The target was a murein L,D-transpeptidase catalytic domain family protein from Sphingorhabdus, possibly a single domain of it: MHKSRIRNHDLIALADFSKPSRDPRFYIVDLRNGSSAHYLVAHGKGSDPSHSGWVQNFSNVHGSEATSAGSYLVSDTYIGQYGESRRLIGLDPQNDQAEARAIVIHPAWYVNQSLIHDQGKIGRSQGCFAFAKNDINVILERVAPGCLLYADKV

The starting binder was a 126-residue nanobody: EVQLVESGGGLVQAGDSLRLSCTASGRTSSIYLVAWFRQAPGKEREFVSVIEWRDGETDYADSVRGRFSISADSAKNTVYLQMNSLKPEDTAVYYCAVTRKRDVLYPNTASVYDHWGQGTQVTVSS

Backbone model:
Amino acid sequence: MHKSRIRNHDLIALADFSKPSRDPRFYIVDLRNGSSAHYLVAHGKGSDPSHSGWVQNFSNVHGSEATSAGSYLVSDTYIGQYGESRRLIGLDPQNDQAEARAIVIHPAWYVNQSLIHDQGKIGRSQGCFAFAKNDINVILERVAPGCLLYADKV
Amino acid sequence: EVQLVESGGGLVQAGDSLRLSCTASGRTSSIYLVAWFRQAPGKEREFVSVIEWRDGETDYADSVRGRFSISADSAKNTVYLQMNSLKPEDTAVYYCAVTRKRDVLYPNTASVYDHWGQGTQVTVSS
Repeated sequence: MHKSRIRNHDLIALADFSKPSRDPRFYIVDLRNGSSAHYLVAHGKGSDPSHSGWVQNFSNVHGSEATSAGSYLVSDTYIGQYGESRRLIGLDPQNDQAEARAIVIHPAWYVNQSLIHDQGKIGRSQGCFAFAKNDINVILERVAPGCLLYADKV
Repeated sequence: EVQLVESGGGLVQAGDSLRLSCTASGRTSSIYLVAWFRQAPGKEREFVSVIEWRDGETDYADSVRGRFSISADSAKNTVYLQMNSLKPEDTAVYYCAVTRKRDVLYPNTASVYDHWGQGTQVTVSS
């Protein structure tokens, strides 16, 4: 595990998948003062096949379409097929396939408040950390390369 | 190539329900999104609803949210639009459209869609 690659020690991002997708369960925490900001984040279809809105299981398996728990190093940004996207490197055995699986931070049309009003949950990704279009710029600005992102049931 | 055939349109009264169908044939396995758009006389084509062909994620235009429901039957290669509590302003030609592009950020944008059906007329009288 290469935790020495984490170079931003002022901030951590947490995805708390013990909460349902309708809750702002992605936290950006300023480690200097303890303040936090909260955002909606989608989980993978393979983690919630019945679309209950709750993560049922994590998986690191290629093709599972599931979210992987564990620590991620936030890497570089690129403009790709999802628009602006942020690469993630899995730092733990349970998420070490993240790069091979192309797990990234990206915007998604199926993450929005209107869907919560319609069906009590947001949409699901193919395992990526997907955010509302209105939030993605703030996410990419604050959760910069060198940051730690931790995902689990907290 | 993919072919799209809409059906189920007609004349109904305000408050009624109607179900539209969009049946796809040909190369359907690569379809990512299926959307409904509508065009009223003298107006631009507007987004109504979208569904992921295989995975079932959906969204709606605000004007139909809560009244319309989109669903898919992959065994029949068919997408449905259930339209409840119809209003005269829902009068339009309804088109289904598909895209194979997976990098869609704005599914409400008509230029995203590669193939379009011929349309089916829905007329809602008061």

Residues are numbered sequentially along each chain, not by an antibody scheme. All structures and effects on binding were computed, and none was tested experimentally.

The site lay around target Trp109, which touched binder Val50, Glu52, Glu57 and Asp59 from CDR2 and Pro107 from CDR3. CDR2 also reached target Lys45, Leu115 and Arg124, while CDR3 met target Gln81, Lys133 and the target's own Pro107. Binder Arg65, in the framework, formed a salt bridge with target Asp118.

The first step made Glu57Met in CDR2, and the binder was predicted to bind better. Glutamate had formed a salt bridge and a hydrogen bond with target Arg124. Methionine gave these up, stayed against target Trp109 and Gly123, and added Leu115, Gln119 and Ile122, while binder Thr58 gained hydrogen bonds to Gln119. A flexible, nonpolar side chain probably suited this largely hydrophobic patch. This variant became the working design.

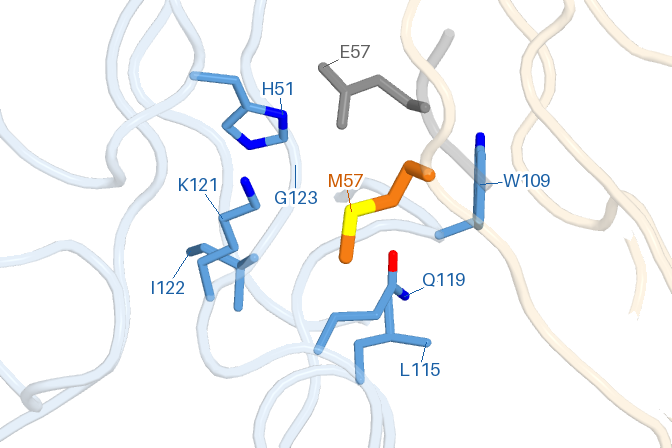
Glu57Met beside target Trp109, Leu115, Gln119 and Ile122, with the old side chain gray, the new one orange and target residues blue. Dashes in these pictures mark polar contacts in a single prediction; a bond that most other predictions lack is treated as absent in the text.

When Asp55Arg was introduced into CDR2, predicted binding held steady. Aspartate had made salt bridges with target Lys45 and Arg124. Arginine instead paired with target Glu65 and hydrogen-bonded to the backbone of Arg124 and Ser125, but brought its positive charge against Lys45. Gains and costs seemed to cancel, and the substitution was not kept.

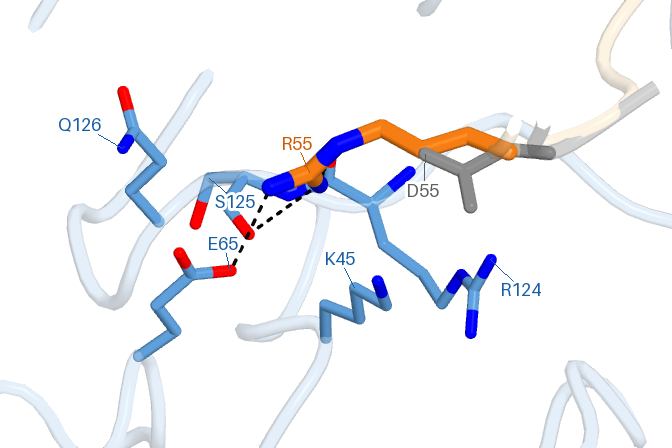
Asp55Arg with target Lys45, Glu65, Arg124 and Ser125.

With Gly56Arg in CDR2 and Pro107Tyr in CDR3, the binder was predicted to fall far short of the working design. Glycine had only grazed target Gln119, and proline had rested on Trp109. The variant could not be placed reliably on the target, so contacts offered no explanation, and this step alone could not apportion the loss. Both substitutions were dropped.

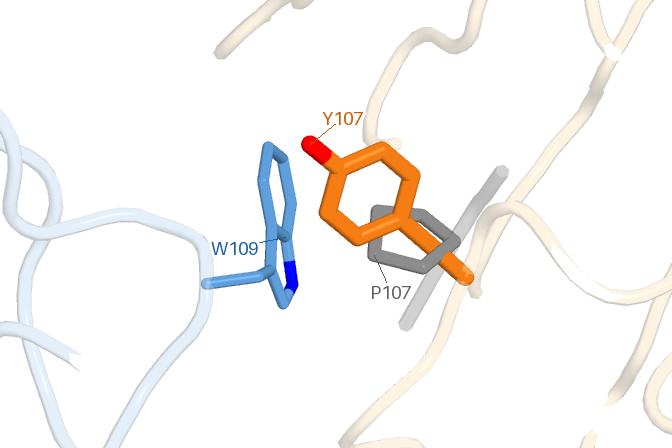
Binder Pro107Tyr beside target Trp109.

The computed outcome for Arg102Phe in CDR3 was a loss against the working design. Arginine had brushed target Tyr82 and Gln126, and the ring settled against Gln126. Elsewhere, binder Glu52 replaced Asp55 as the partner of target Lys45, and binder Met57 and Thr58 lost contacts with target Gln119 as Gly56 gained one. These shifts may have outweighed the new packing. Arginine stayed.

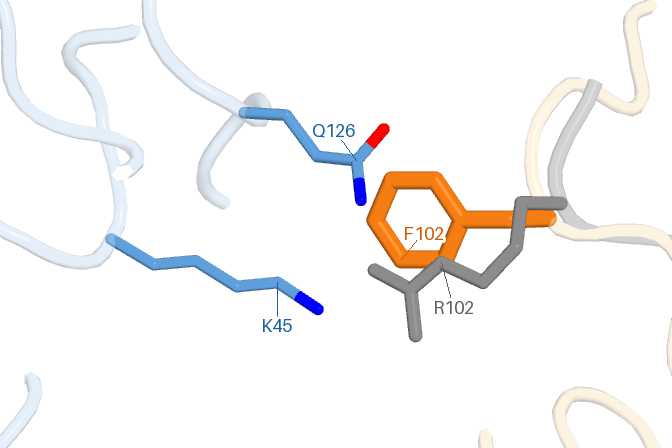
Arg102Phe with target Lys45 and Gln126.

When the binder took on Asp59Phe in CDR2, its modelled engagement was severely impaired. Aspartate had lain against target Leu115, close to the like charge of Asp118. Phenylalanine removed that repulsion and moved onto target Trp109, but binder Thr58 and Leu105 lost their backbone hydrogen bonds to target Gln119 and Lys133, respectively. The bulky ring may have unseated both loops, and it was discarded.

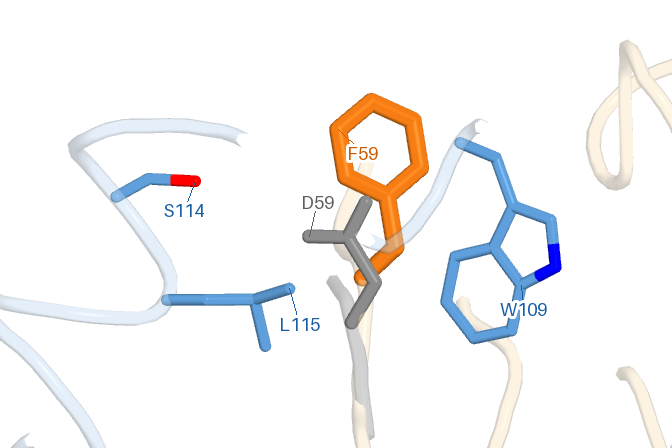
Asp59Phe with target Trp109, Ser114 and Leu115.

Once Arg102Ala was made, the binder was expected to bind worse. Alanine kept the faint contact with target Tyr82 and lost the one with Gln126. So small a change hardly explained the result, though reaching Gln126 may have had some value. The working design was unchanged.

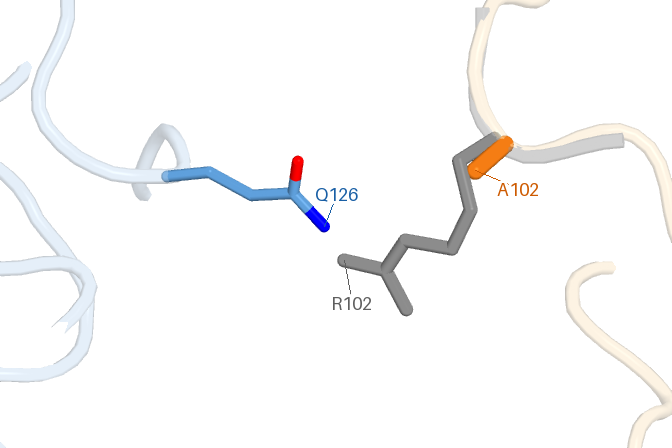
Arg102Ala beside target Gln126.

When Leu105Thr was introduced into CDR3, predicted binding declined sharply. Leucine had nestled against target Pro107, Ala108 and Lys133, with its backbone hydrogen-bonded to Lys133. Threonine gained packing and a hydrogen bond at target Tyr82, but lost the Ala108 contact and the bond to Lys133. The spot appeared to need a larger, less polar side chain, and leucine was retained.

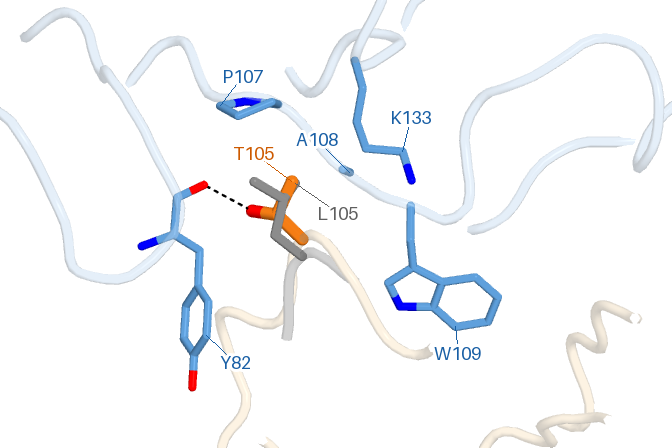
Leu105Thr among target Tyr82, Pro107, Ala108 and Lys133.

With Arg54Asp and Asp55Arg together in CDR2, the binder outperformed the working design in the prediction. Arg55 again traded aspartate's salt bridges for target Glu65 and the backbone of Arg124 and Ser125. Binder Arg54 had made no consistent contact, and Asp54 only skimmed target Lys45. Since Asp55Arg alone had been neutral, position 54 evidently made the difference, perhaps by easing the buildup of positive charge near Lys45. Both were carried forward.

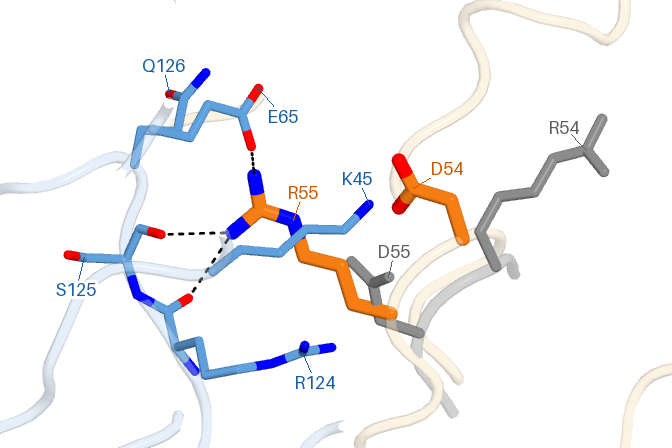
Arg54Asp and Asp55Arg with target Lys45, Glu65, Arg124 and Ser125.

The predicted outcome for Tyr32Ile in CDR1 with Tyr106His in CDR3 was a heavy loss. Isoleucine could not replace tyrosine's hydrogen bond to target Trp109, and histidine scarcely reached target Lys133, against which binder Tyr106 had packed. Binder Arg55 and Leu105 also lost hydrogen bonds. Either substitution could have been responsible, and neither was kept.

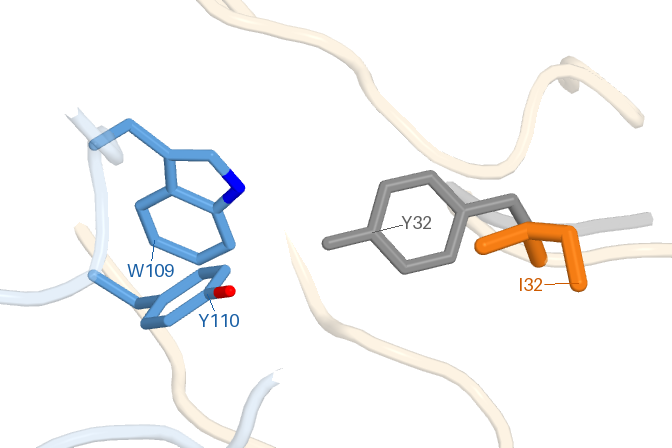
Tyr32Ile beside target Trp109 and Tyr110.

When the binder took on Leu105Trp, its modelled engagement was preserved. Tryptophan lost target Ala108 but still covered Pro107 and Lys133 and, unlike threonine, kept the backbone hydrogen bond to Lys133. Neighbouring CDR3 residues gained contacts, while binder Arg55 lost its salt bridge. Hydrophobic bulk seemed acceptable here without being an advantage, so leucine stayed.

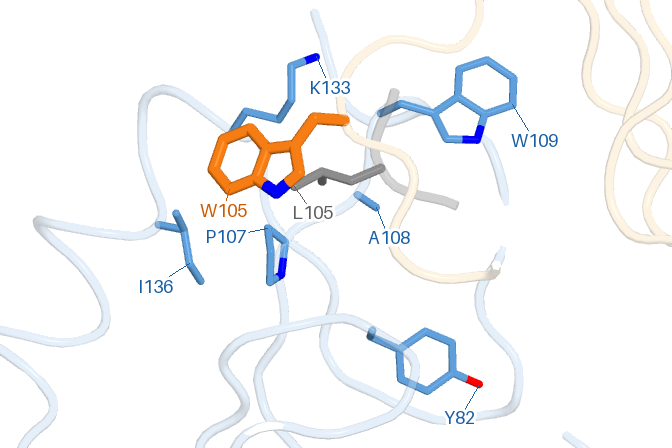
Leu105Trp among target Pro107, Ala108, Lys133 and Ile136.

Once Val104Tyr and Pro107Trp were made in CDR3, the binder was expected to bind far worse. Valine had lightly touched target Tyr82 and Trp109, and proline had sat against Trp109. No dependable arrangement of the complex emerged, so crowding by the two large rings was only a guess. Both were set aside.

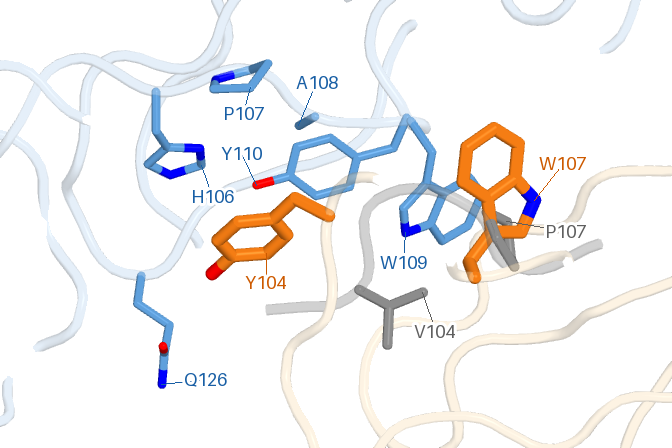
Binder Val104Tyr and Pro107Trp with target His106, Pro107, Trp109 and Tyr110.

When Asp59Val was introduced, computed binding stayed about level. Like phenylalanine, valine left target Leu115 for Trp109 and removed the charge near Asp118, which suggested that size had been phenylalanine's problem. Binder Asp54 gained a salt bridge with target Lys45, while Arg55 lost its own with target Glu65. The working design kept aspartate.

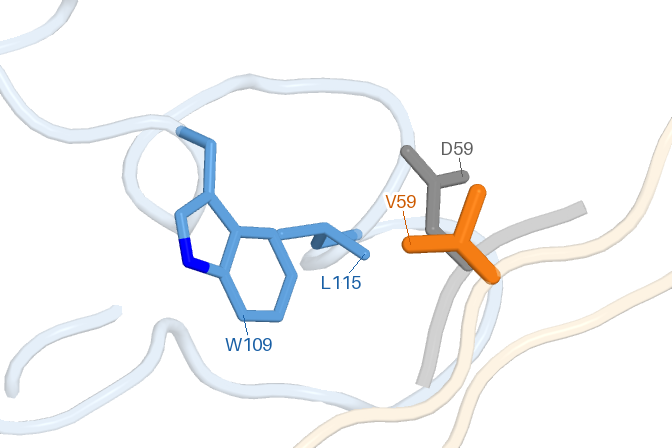
Asp59Val with target Trp109 and Leu115.

With Pro107Tyr alone in place, the binder was predicted to underperform the working design by a wide margin. Tyrosine lay against target Trp109 as proline had, but binder Leu105 lost its backbone hydrogen bond to target Lys133. The compact, rigid proline probably held CDR3 in shape, which would also fit both paired steps that replaced it. Proline remained.

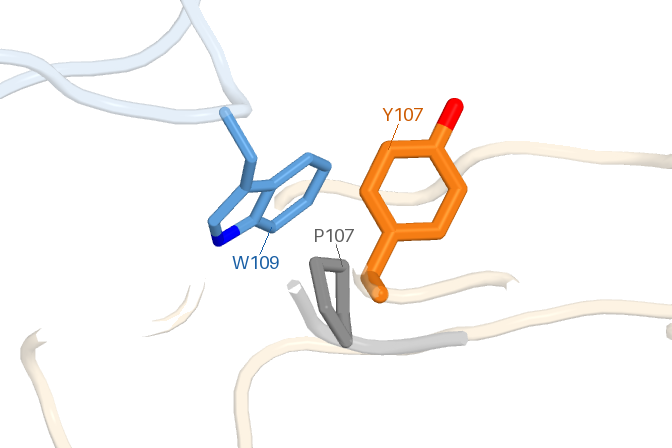
Binder Pro107Tyr next to target Trp109.

The computed outcome for Leu33Phe in CDR1 with Asp103Glu in CDR3 was a large loss. Phenylalanine pressed on target Trp109, which leucine had only grazed. Glutamate kept aspartate's packing against target Gln81 and Tyr82 and added a hydrogen bond to Gln126. However, binder Tyr32 lost its bond to Trp109, and binder Arg55 its salt bridge. Crowding at Trp109 was plausible, but the substitutions were not separated, and both were dropped.

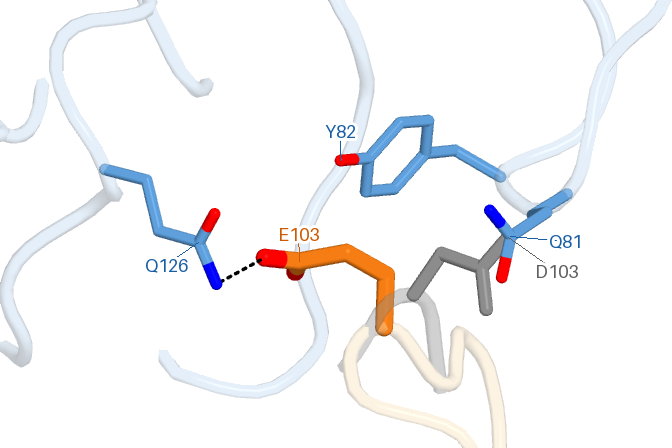
Asp103Glu with target Gln81, Tyr82 and Gln126.

When the binder took on Arg102Phe again, now alongside Asp54 and Arg55, its predicted engagement was enhanced. As before, the ring replaced arginine's glancing contacts at target Tyr82 and Gln126 with packing against Gln126, but this time no contacts were lost elsewhere. The revised CDR2 may have let the interface accept the ring without shifting. The substitution was kept.

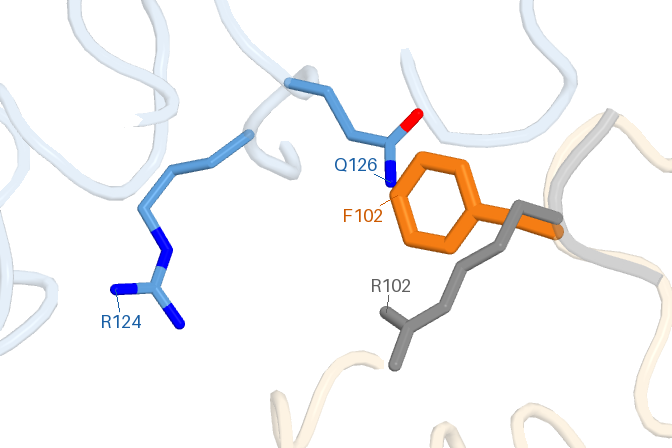
Arg102Phe with target Arg124 and Gln126.

The best design overall carried Arg54Asp, Asp55Arg, Glu57Met and Arg102Phe. Its interface was modelled with confidence, and it was predicted to bind far better than the starting nanobody.

Its sequence was: EVQLVESGGGLVQAGDSLRLSCTASGRTSSIYLVAWFRQAPGKEREFVSVIEWDRGMTDYADSVRGRFSISADSAKNTVYLQMNSLKPEDTAVYYCAVTRKFDVLYPNTASVYDHWGQGTQVTVSS

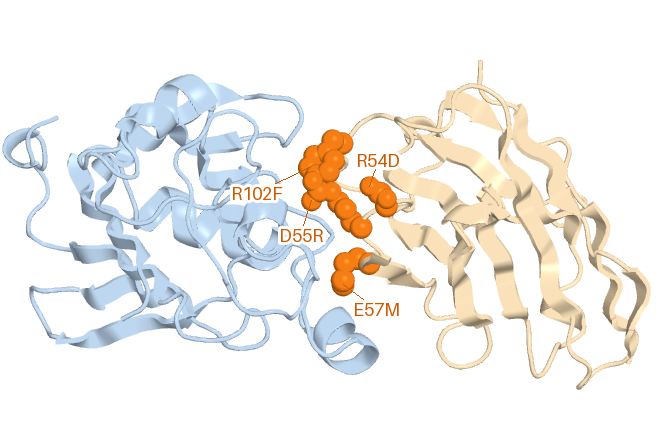
The whole final complex, with the target pale blue, the binder pale orange and the side chains that differ from the start as orange spheres.

Taken together, the predictions favored a binder that surrounded target Trp109 without crowding it, using a hydrogen bond from Tyr32 and packing from Leu33, Glu52 and Pro107. In CDR2 they favored a flexible hydrophobic residue at 57 against target Leu115, Gln119 and Ile122, and arginine at 55 for target Glu65 and the Arg124–Ser125 backbone, provided aspartate sat at 54. In CDR3 they favored a sizeable hydrophobic residue at 105, with its backbone bonded to target Lys133, and phenylalanine at 102 against target Gln126, though only with the revised 54–55 pair.

They argued against a large ring at binder position 59, a small polar residue at 105 and aromatic replacements for the proline at 107. The paired substitutions that cost binder Tyr32 its hydrogen bond were also disfavored, although the cause there was less certain.